# An antibody Fv against a HigA antidote protein

A tryptophan, in a loop near the start of the chain, is the most distinctive residue of this site on the HigA family addiction module antidote protein from Nostocales. Nearby helices present acidic and hydrophobic side chains. All structures and binding outcomes here come from computation, and none has been measured.

Target sequence: MIEITRTFTPDWVSPPGDTIADLLEERDWTQAQLADRLGYTEKHISLLINGKAPINEETALKLERVLGSTAAFWLSREAQYRAHLAQREEETGLSQVQ

Starting Fv: VH: QVQLQESGPGLVKPSETLSLTCTVSGGSFSSRSRQYGWIRQPPGKGLEWIGSIYASGSTYYNPSLKSRVTISVDTSKNQFSLKMNSMTAADTAVYYCARASILGLNGYGQTIIYAFVYWGQGTLVTVSS VL: QSALTQPPSVSGAPGQRVAISCTGSSANIGARYDVHWYQQLPRTAPKLLIYGSSNRPSGVPDRFSGSQSGTSASLVITGLQPEDEADYFCQSYDDSLKADVFGTGTKVTVL

Co-folded model of the target and the binder:
Amino acid sequence: MIEITRTFTPDWVSPPGDTIADLLEERDWTQAQLADRLGYTEKHISLLINGKAPINEETALKLERVLGSTAAFWLSREAQYRAHLAQREEETGLSQVQ
Amino acid sequence: QVQLQESGPGLVKPSETLSLTCTVSGGSFSSRSRQYGWIRQPPGKGLEWIGSIYASGSTYYNPSLKSRVTISVDTSKNQFSLKMNSMTAADTAVYYCARASILGLNGYGQTIIYAFVYWGQGTLVTVSS
Amino acid sequence: QSALTQPPSVSGAPGQRVAISCTGSSANIGARYDVHWYQQLPRTAPKLLIYGSSNRPSGVPDRFSGSQSGTSASLVITGLQPEDEADYFCQSYDDSLKADVFGTGTKVTVL
């Protein structure tokens, strides 16, 4: 696999909602415009960006079509973020035991 | 849209501490992964990265400067700051603040490309008695 | 000693082609990190010109192009214009230094 990147990941993975918000800012799109292009309500878009709605297979395909990249990227980012959150919760639980 | 403005003193005495603030307007600090940086340029010379901070609070510093640099962020004020101790004449430079922005995803969606898109106008800091 | 080395200056007449090299190492460009290019007009802040080694932001003319191969990168300006007279800096990440690094800079003079 050939990979070219400059990245920031010192101790956590960026949530996929942050990536969506960053792309909206770059393209000067509103959440309403994204909702319209994805065929979702504005409320659902807000839930996706804030991490309260999951990125499932259907959403990943829509994100690929509208924002770019691949459905696999979006699903992988969702899984990586959830794994990161679970790891942080385990570390916090160990601290509370002490 | 997004604008950055440096503020702070233009003259610092040798051995004292430089303190600069960058105010960001027209954008949000809500993305925790967004990088904010300080870059300097001595007169007639090239650019040197001093360090970066993310809205999450995570910091990264140029190893050659790390012992005397602190970068902090105040998301409630849309500001980030630079403190540099023990200033010398060699630290005379134009100091820029900058913000990275996402510019694309690679063709297979495996890497996010960020670069410093937004820059302040720069502020000259002179270290002199 | 700079991690990314550029020629100090290049020049050309209007309409000509100039190329600016950015020579790195296995710790930066050779480790396949992206190369970005910035244009700095006199007494102004740097402006992003090329990102991800070869992509142009909106508003950058197609006479500017970038490429990356091995441990080096190149910025090419075709159809050189008087307004292209500026300093040009490459940028990448260096694994050995754990730092962002800028190239030494190249002054482009339009004759």

Numbering runs sequentially along each chain. Binder residues are marked VH or VL, and unmarked residues are the target's. Each design is compared with the reference, the best design so far, which is initially the starting Fv.

## VH S28N + VH Y114R

Q: Is a gain, a loss or no change predicted from VH S28N + VH Y114R?

A: Essentially no change, so the reference stays. In CDR-H3, VH Tyr114 hydrogen-bonds to Asp22, whereas arginine only grazes Thr7 and Phe8. VH Asn28 gives up serine's faint contact with Glu25, and VH Ser31 also loses its bond to Asp22. The contacts do not explain why these losses are tolerated.

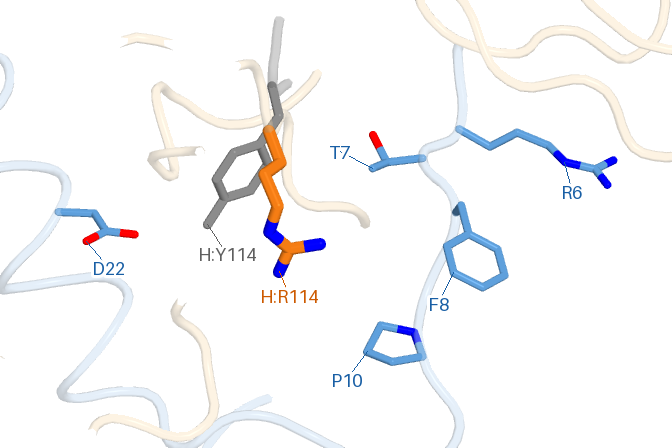
VH Y114R near Thr7, Phe8 and Asp22, with the old side chain gray, the new one orange and target residues blue. These views use one predicted model apiece and draw its polar contacts as dashes; a bond that most other predictions lack is treated as absent in the text.

## VH S33D + VH A55G + VL Y33D

Q: Is the VH S33D + VH A55G + VL Y33D variant predicted to bind more strongly than the reference?

A: Yes, far more strongly, and it becomes the reference. In CDR-H1, VH Ser33 only brushes the target, but aspartate hydrogen-bonds to Trp12 and Ser14 and forms a salt bridge with Arg6. These bonds plausibly outweigh repulsion from nearby Asp18, although the three substitutions are not separated. VH position 55 makes no lasting contact either way, and VL Asp33 gives up tyrosine's contact with Arg6.

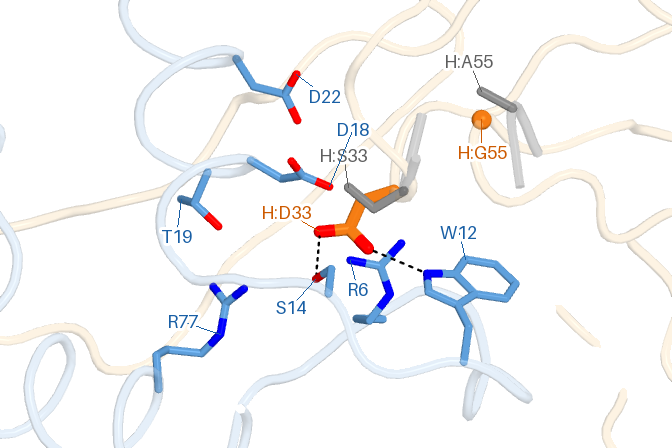
VH S33D + VH A55G with Arg6, Trp12, Ser14 and Asp18.

## VH Y54S + VH I112L

Q: With VH Y54S + VH I112L, would the modelled complex be more or less stable?

A: Much less stable, and the binder cannot be placed reliably. In the reference, VH Tyr54 of CDR-H2 lies against Phe8 and Trp12, while VH Ile112 meets Ile4, Phe73 and Arg77. Serine removes an aromatic ring and leucine moves a branch point, so either could spoil a close hydrophobic fit.

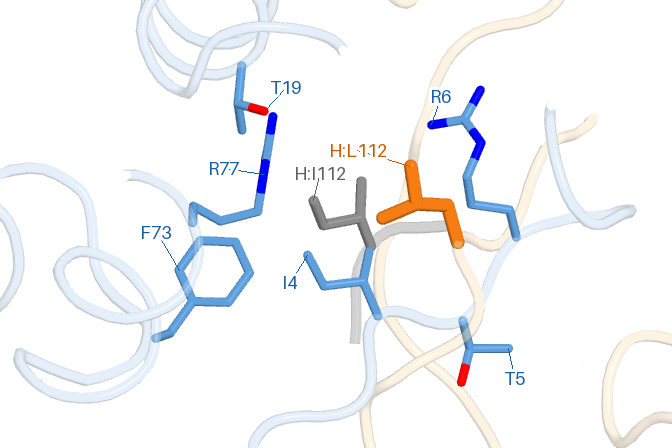
VH I112L laid onto the reference pose, near Ile4, Phe73 and Arg77.

## VH G109S + VL D34Y

Q: Does the VH G109S + VL D34Y variant gain or lose predicted affinity?

A: It gains affinity and becomes the reference. VH Ser109 lightly touches Glu3 and Thr5, where glycine has no lasting contact. VL Asp34 skims Arg6 and Thr7, but its tyrosine replacement holds no contact in this model. The salt bridge from VH Asp33 to Arg6 also disappears, leaving the gain largely unexplained.

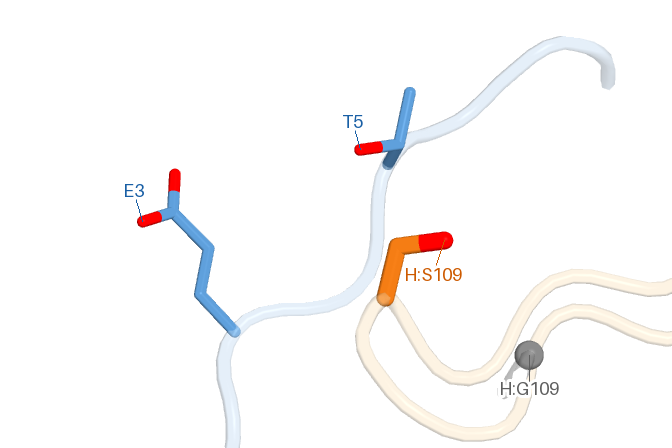
VH G109S near Glu3 and Thr5, with the old binder laid onto the new pose.

## VH I102T + VH Y114F

Q: Is any binding penalty predicted from VH I102T + VH Y114F?

A: Yes, a penalty. VH Ile102 in CDR-H3 rests against Asp22 and Leu23, which the smaller, polar threonine hardly reaches. VH Phe114 lacks the hydroxyl that bonds to Asp22 and lies against Arg6 instead. Since that bond is also lost with VH Y114R at no evident cost, poorer packing at VH 102 seems the likelier cause.

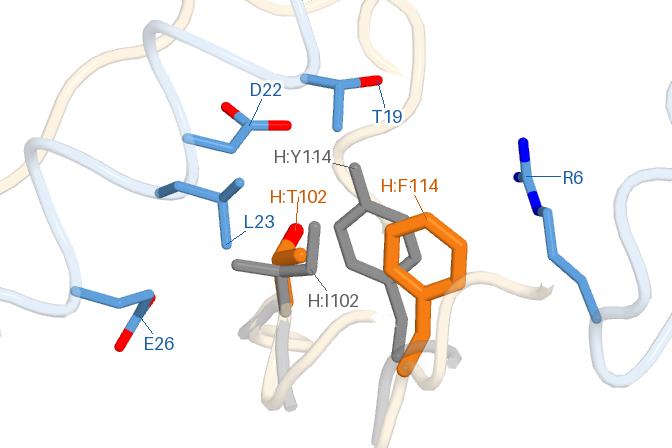
VH I102T + VH Y114F with Arg6, Asp22, Leu23 and Glu26.

## VL Y34F + VL Y93H

Q: Gain, loss or no change in predicted binding from VL Y34F + VL Y93H?

A: No real change. In CDR-L3, VL His93 covers Thr7 and Phe8 as tyrosine does, suggesting that a smaller ring can serve. VL Phe34 picks up contact with Thr5, VH Ile112 forms a backbone hydrogen bond with Thr5, and the VH Asp33 salt bridge returns. These additions bring no net benefit, and the reference stays.

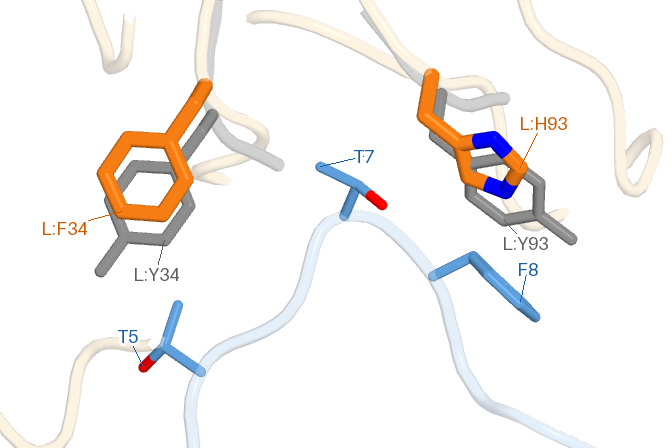
VL Y34F + VL Y93H beside Thr5, Thr7 and Phe8.

## VH S31H + VL D33W

Q: Is the VH S31H + VL D33W variant expected to be a stronger binder than the reference?

A: No, weaker. VH His31 keeps serine's hydrogen bond to Asp22 and adds contact with Asp18 and Ala21. VL Trp33 spreads over Arg6, Thr7 and Phe8, where aspartate makes no lasting contact. However, VH Ser58 loses its bond to Asp11 and VH Tyr60 leaves Trp12, so the added bulk may displace CDR-H2.

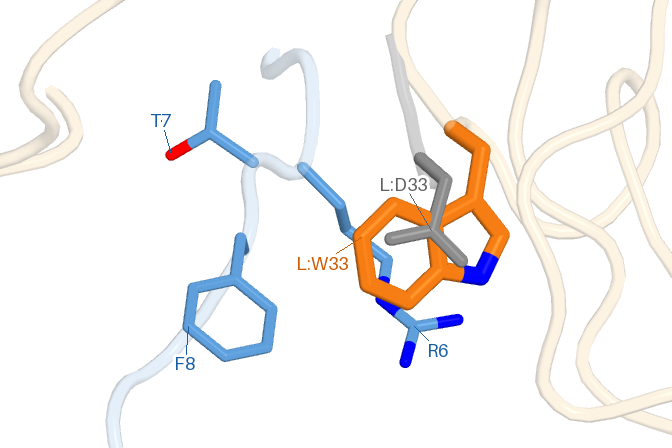
VL D33W beside Arg6, Thr7 and Phe8.

## VH S31Y + VH S56G

Q: If VH S31Y + VH S56G went into the binder, would the predicted complex be more or less stable?

A: Far less stable, with no trustworthy binding arrangement. In the reference, VH Ser31 bonds to Asp22 and VH Ser56 sits against Trp12. Tyrosine may be too large beside the helix, while glycine removes the side chain facing Trp12 and could loosen CDR-H2.

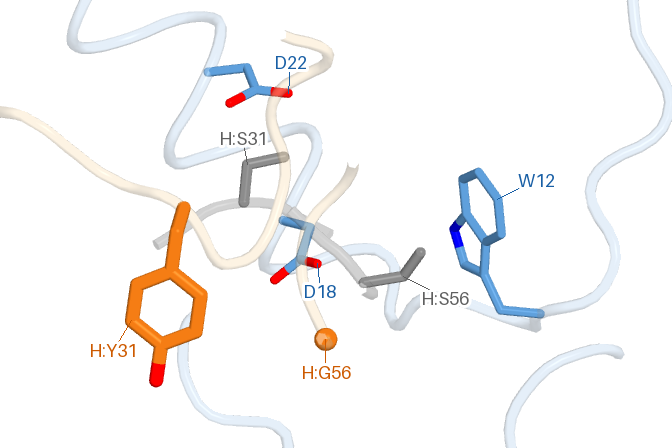
VH S31Y + VH S56G laid onto the reference pose, with Trp12, Asp18 and Asp22.

## VH S56N + VH Y118M + VL Y93S

Q: Does predicted affinity rise or fall with VH S56N + VH Y118M + VL Y93S?

A: It falls sharply. VL Ser93 still reaches Phe8 but loses tyrosine's contact with Thr7. VH Asn56 stays against Trp12, and VH Met118 drops a marginal contact with Glu26. Hydrogen bonds from VH Ser58 to Asp11 and from the VH Arg32 backbone to Asp18 also vanish. The missing ring at VL 93 or a poorer fit at VH 56 could be responsible.

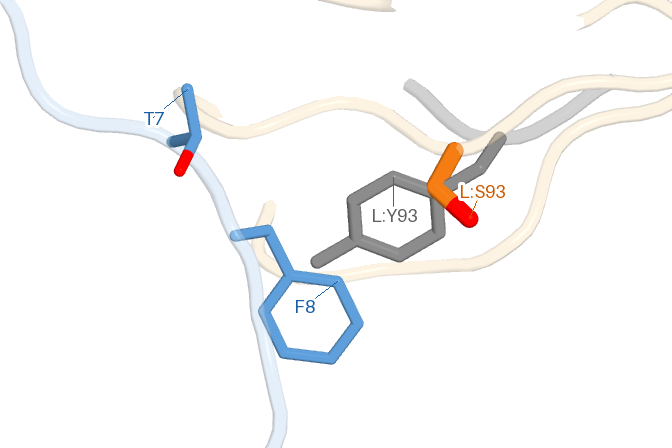
VL Y93S beside Thr7 and Phe8.

## VH Y118H + VL D33M

Q: Any predicted binding penalty from VH Y118H + VL D33M?

A: None; it is a bonus, and this design becomes the reference. VL Met33 lies along Arg6, where aspartate holds no contact, and the backbones of VL Ala31 and VL Arg32 now hydrogen-bond to Arg6. A flexible, nonpolar side chain may suit arginine's hydrocarbon stem and help CDR-L1 settle. VH His118 loses tyrosine's slight touch on Glu26, but could still contribute indirectly.

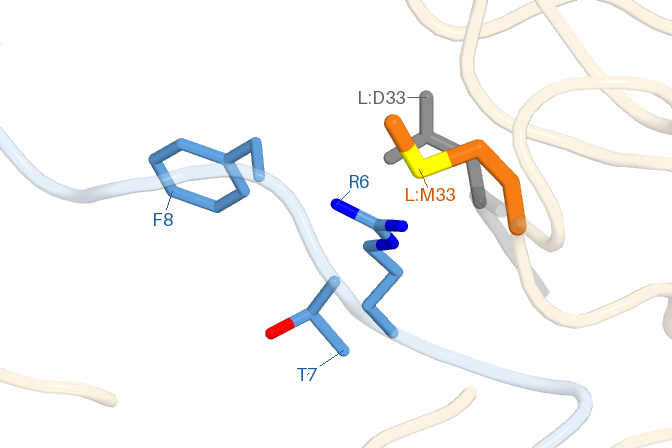
VL D33M beside Arg6, Thr7 and Phe8.

## VH G27K + VL R32M

Q: Is a gain, a loss or no change computed for VH G27K + VL R32M?

A: No appreciable change, so the reference stays. VL Met32 keeps arginine's contact with Glu3 and its backbone bond to Arg6, but loses Ile4 and the bond to the Glu3 backbone. VH Lys27 leans on Glu25, which glycine only skims, without forming a salt bridge. Meanwhile, VH Ser28 loses its backbone bond to Glu25. The gains and losses may cancel.

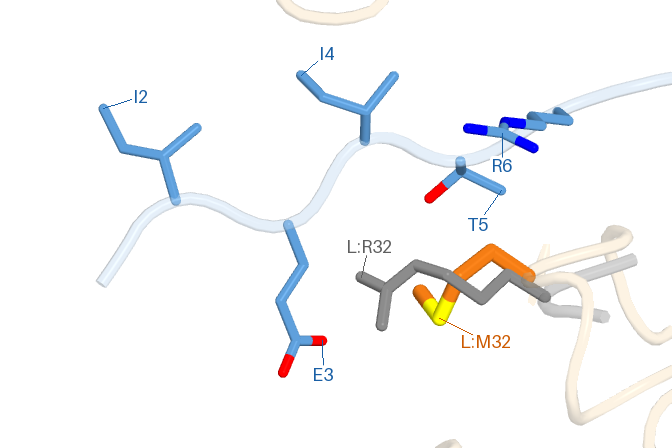
VL R32M with Glu3, Ile4 and Arg6.

## VH R34H + VH I102L + VH S109E

Q: Is the VH R34H + VH I102L + VH S109E variant a stronger predicted binder than the reference?

A: No, weaker. VH Arg34 forms salt bridges with Asp22 and Glu25, whereas the shorter, mostly neutral histidine only touches and hydrogen-bonds to Asp22. VH Asp33 now sits near both Asp18 and Asp22, so charge matching probably suffers. VH Leu102 trades contact with Glu26 for Thr19. VH Glu109 turns a light touch on Thr5 into a hydrogen bond, which evidently does not compensate.

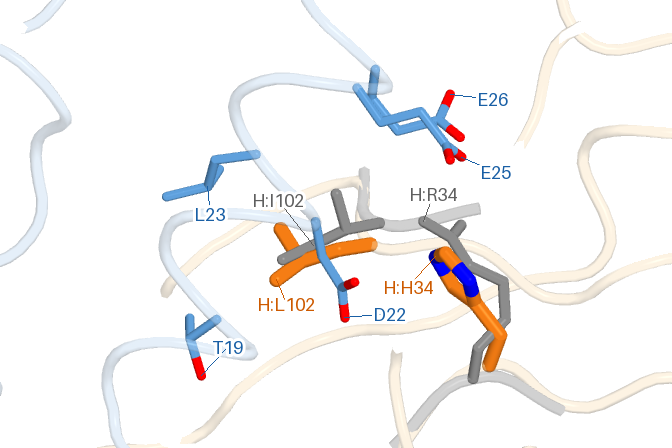
VH R34H + VH I102L with Thr19, Asp22, Leu23, Glu25 and Glu26.

## VH Q110M + VL A31W

Q: Would VH Q110M + VL A31W make the modelled complex more or less stable?

A: About equally stable, and the reference stays. VH Met110 keeps glutamine's contact with Phe73 and extends to Ala72. VL Trp31 retains the backbone bond to Arg6 and also lies against that residue. Both positions appear to have room for hydrophobic side chains, though the contacts do not explain why the extra coverage earns nothing.

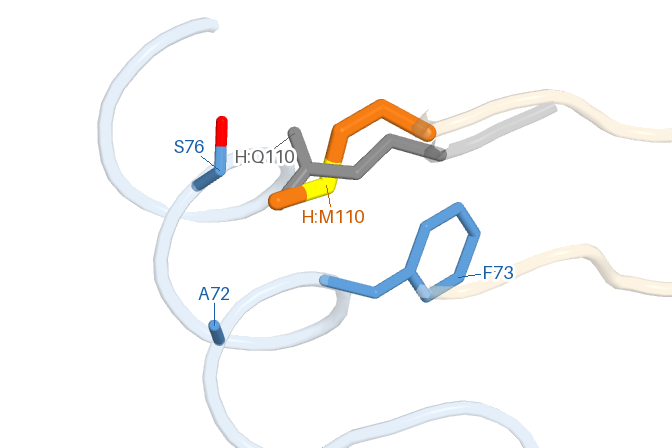
VH Q110M beside Ala72, Phe73 and Ser76.

## VH S28N + VH I102V

Q: Does the VH S28N + VH I102V variant gain or lose computed affinity?

A: It loses affinity. VH Val102, a carbon shorter than isoleucine, keeps Asp22 and Leu23 but no longer reaches Glu26. VH Asn28 hydrogen-bonds to Glu25, as the serine backbone does. VL Tyr34, which engages Arg6 in the current reference, loses that hold. Because VH S28N appears earlier without evident cost, valine is the likelier cause.

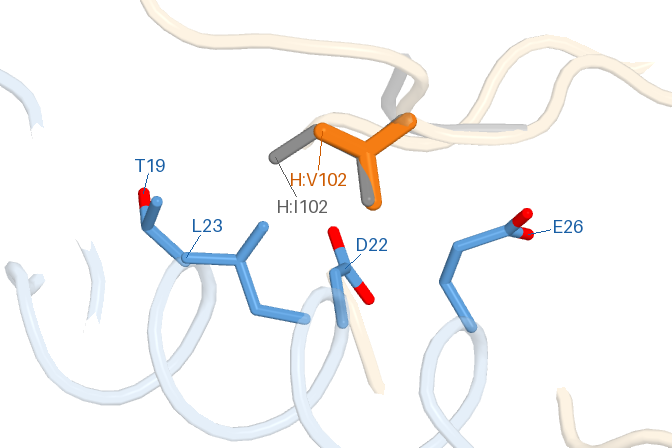
VH I102V with Asp22, Leu23 and Glu26.

## VH S101Y + VL M33D

Q: Is a binding penalty expected from VH S101Y + VL M33D?

A: Yes, a large one, and no dependable placement emerges. VH Ser101 sits just within reach of Glu26, where tyrosine may not fit. Aspartate removes the side chain that VL Met33 lays along Arg6. Earlier references carry VL Asp33 and still dock, which points to crowding at VH 101 as an inference.

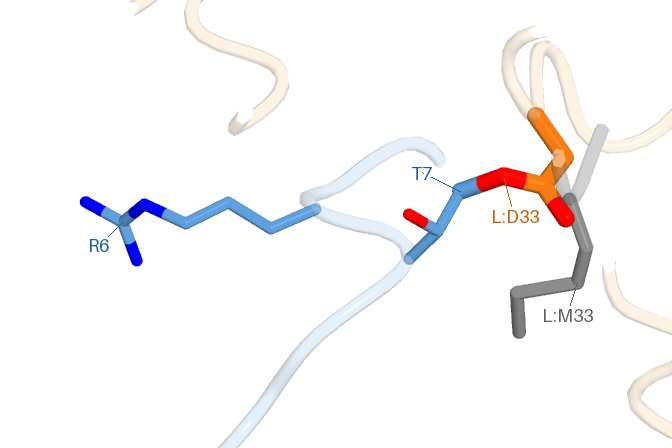
VL M33D laid onto the reference pose, near Arg6 and Thr7.

## What this target wants from a binder

The best design carries VH S33D + VH A55G + VH G109S + VH Y118H + VL Y33M + VL D34Y. It is predicted to bind far better than the starting Fv, with a confidently modelled interface.

Final Fv: VH: QVQLQESGPGLVKPSETLSLTCTVSGGSFSSRDRQYGWIRQPPGKGLEWIGSIYGSGSTYYNPSLKSRVTISVDTSKNQFSLKMNSMTAADTAVYYCARASILGLNGYSQTIIYAFVHWGQGTLVTVSS VL: QSALTQPPSVSGAPGQRVAISCTGSSANIGARMYVHWYQQLPRTAPKLLIYGSSNRPSGVPDRFSGSQSGTSASLVITGLQPEDEADYFCQSYDDSLKADVFGTGTKVTVL

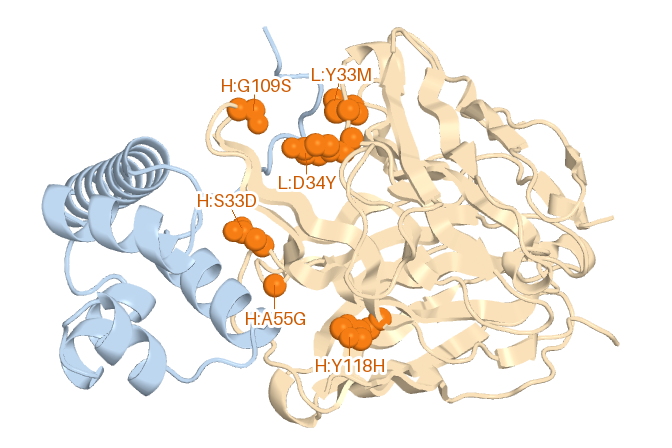
The final complex, with the target pale blue, the binder pale orange and side chains that differ from the start as orange spheres.

Along the acidic helix, the predictions favor positive charge: VH Arg32 pairs with Asp18, VH Arg34 with Asp22 and Glu25, and VH Arg99 with Glu25. VH 102 appears to need isoleucine's shape against Leu23, while hydrophobic VH Leu105 and VH Ile112 cover Phe73.

Around Phe8 and Trp12, they favor rings at VH 54, VH 60 and VL 93, serine at VH 56, and VH Asp33 to hydrogen-bond with Trp12 and Ser14. At Arg6, they favor VL Met33 and backbone bonds from CDR-L1.

Every substitution here comes with others, so these preferences are inferred. The predictions argue against bulky residues at VH 31 or VH 101, serine in place of the rings at VH 54 or VL 93, and replacing VH Arg34, VH Ser56 or VH Ile102. Extra contacts alone do not reliably improve predicted binding.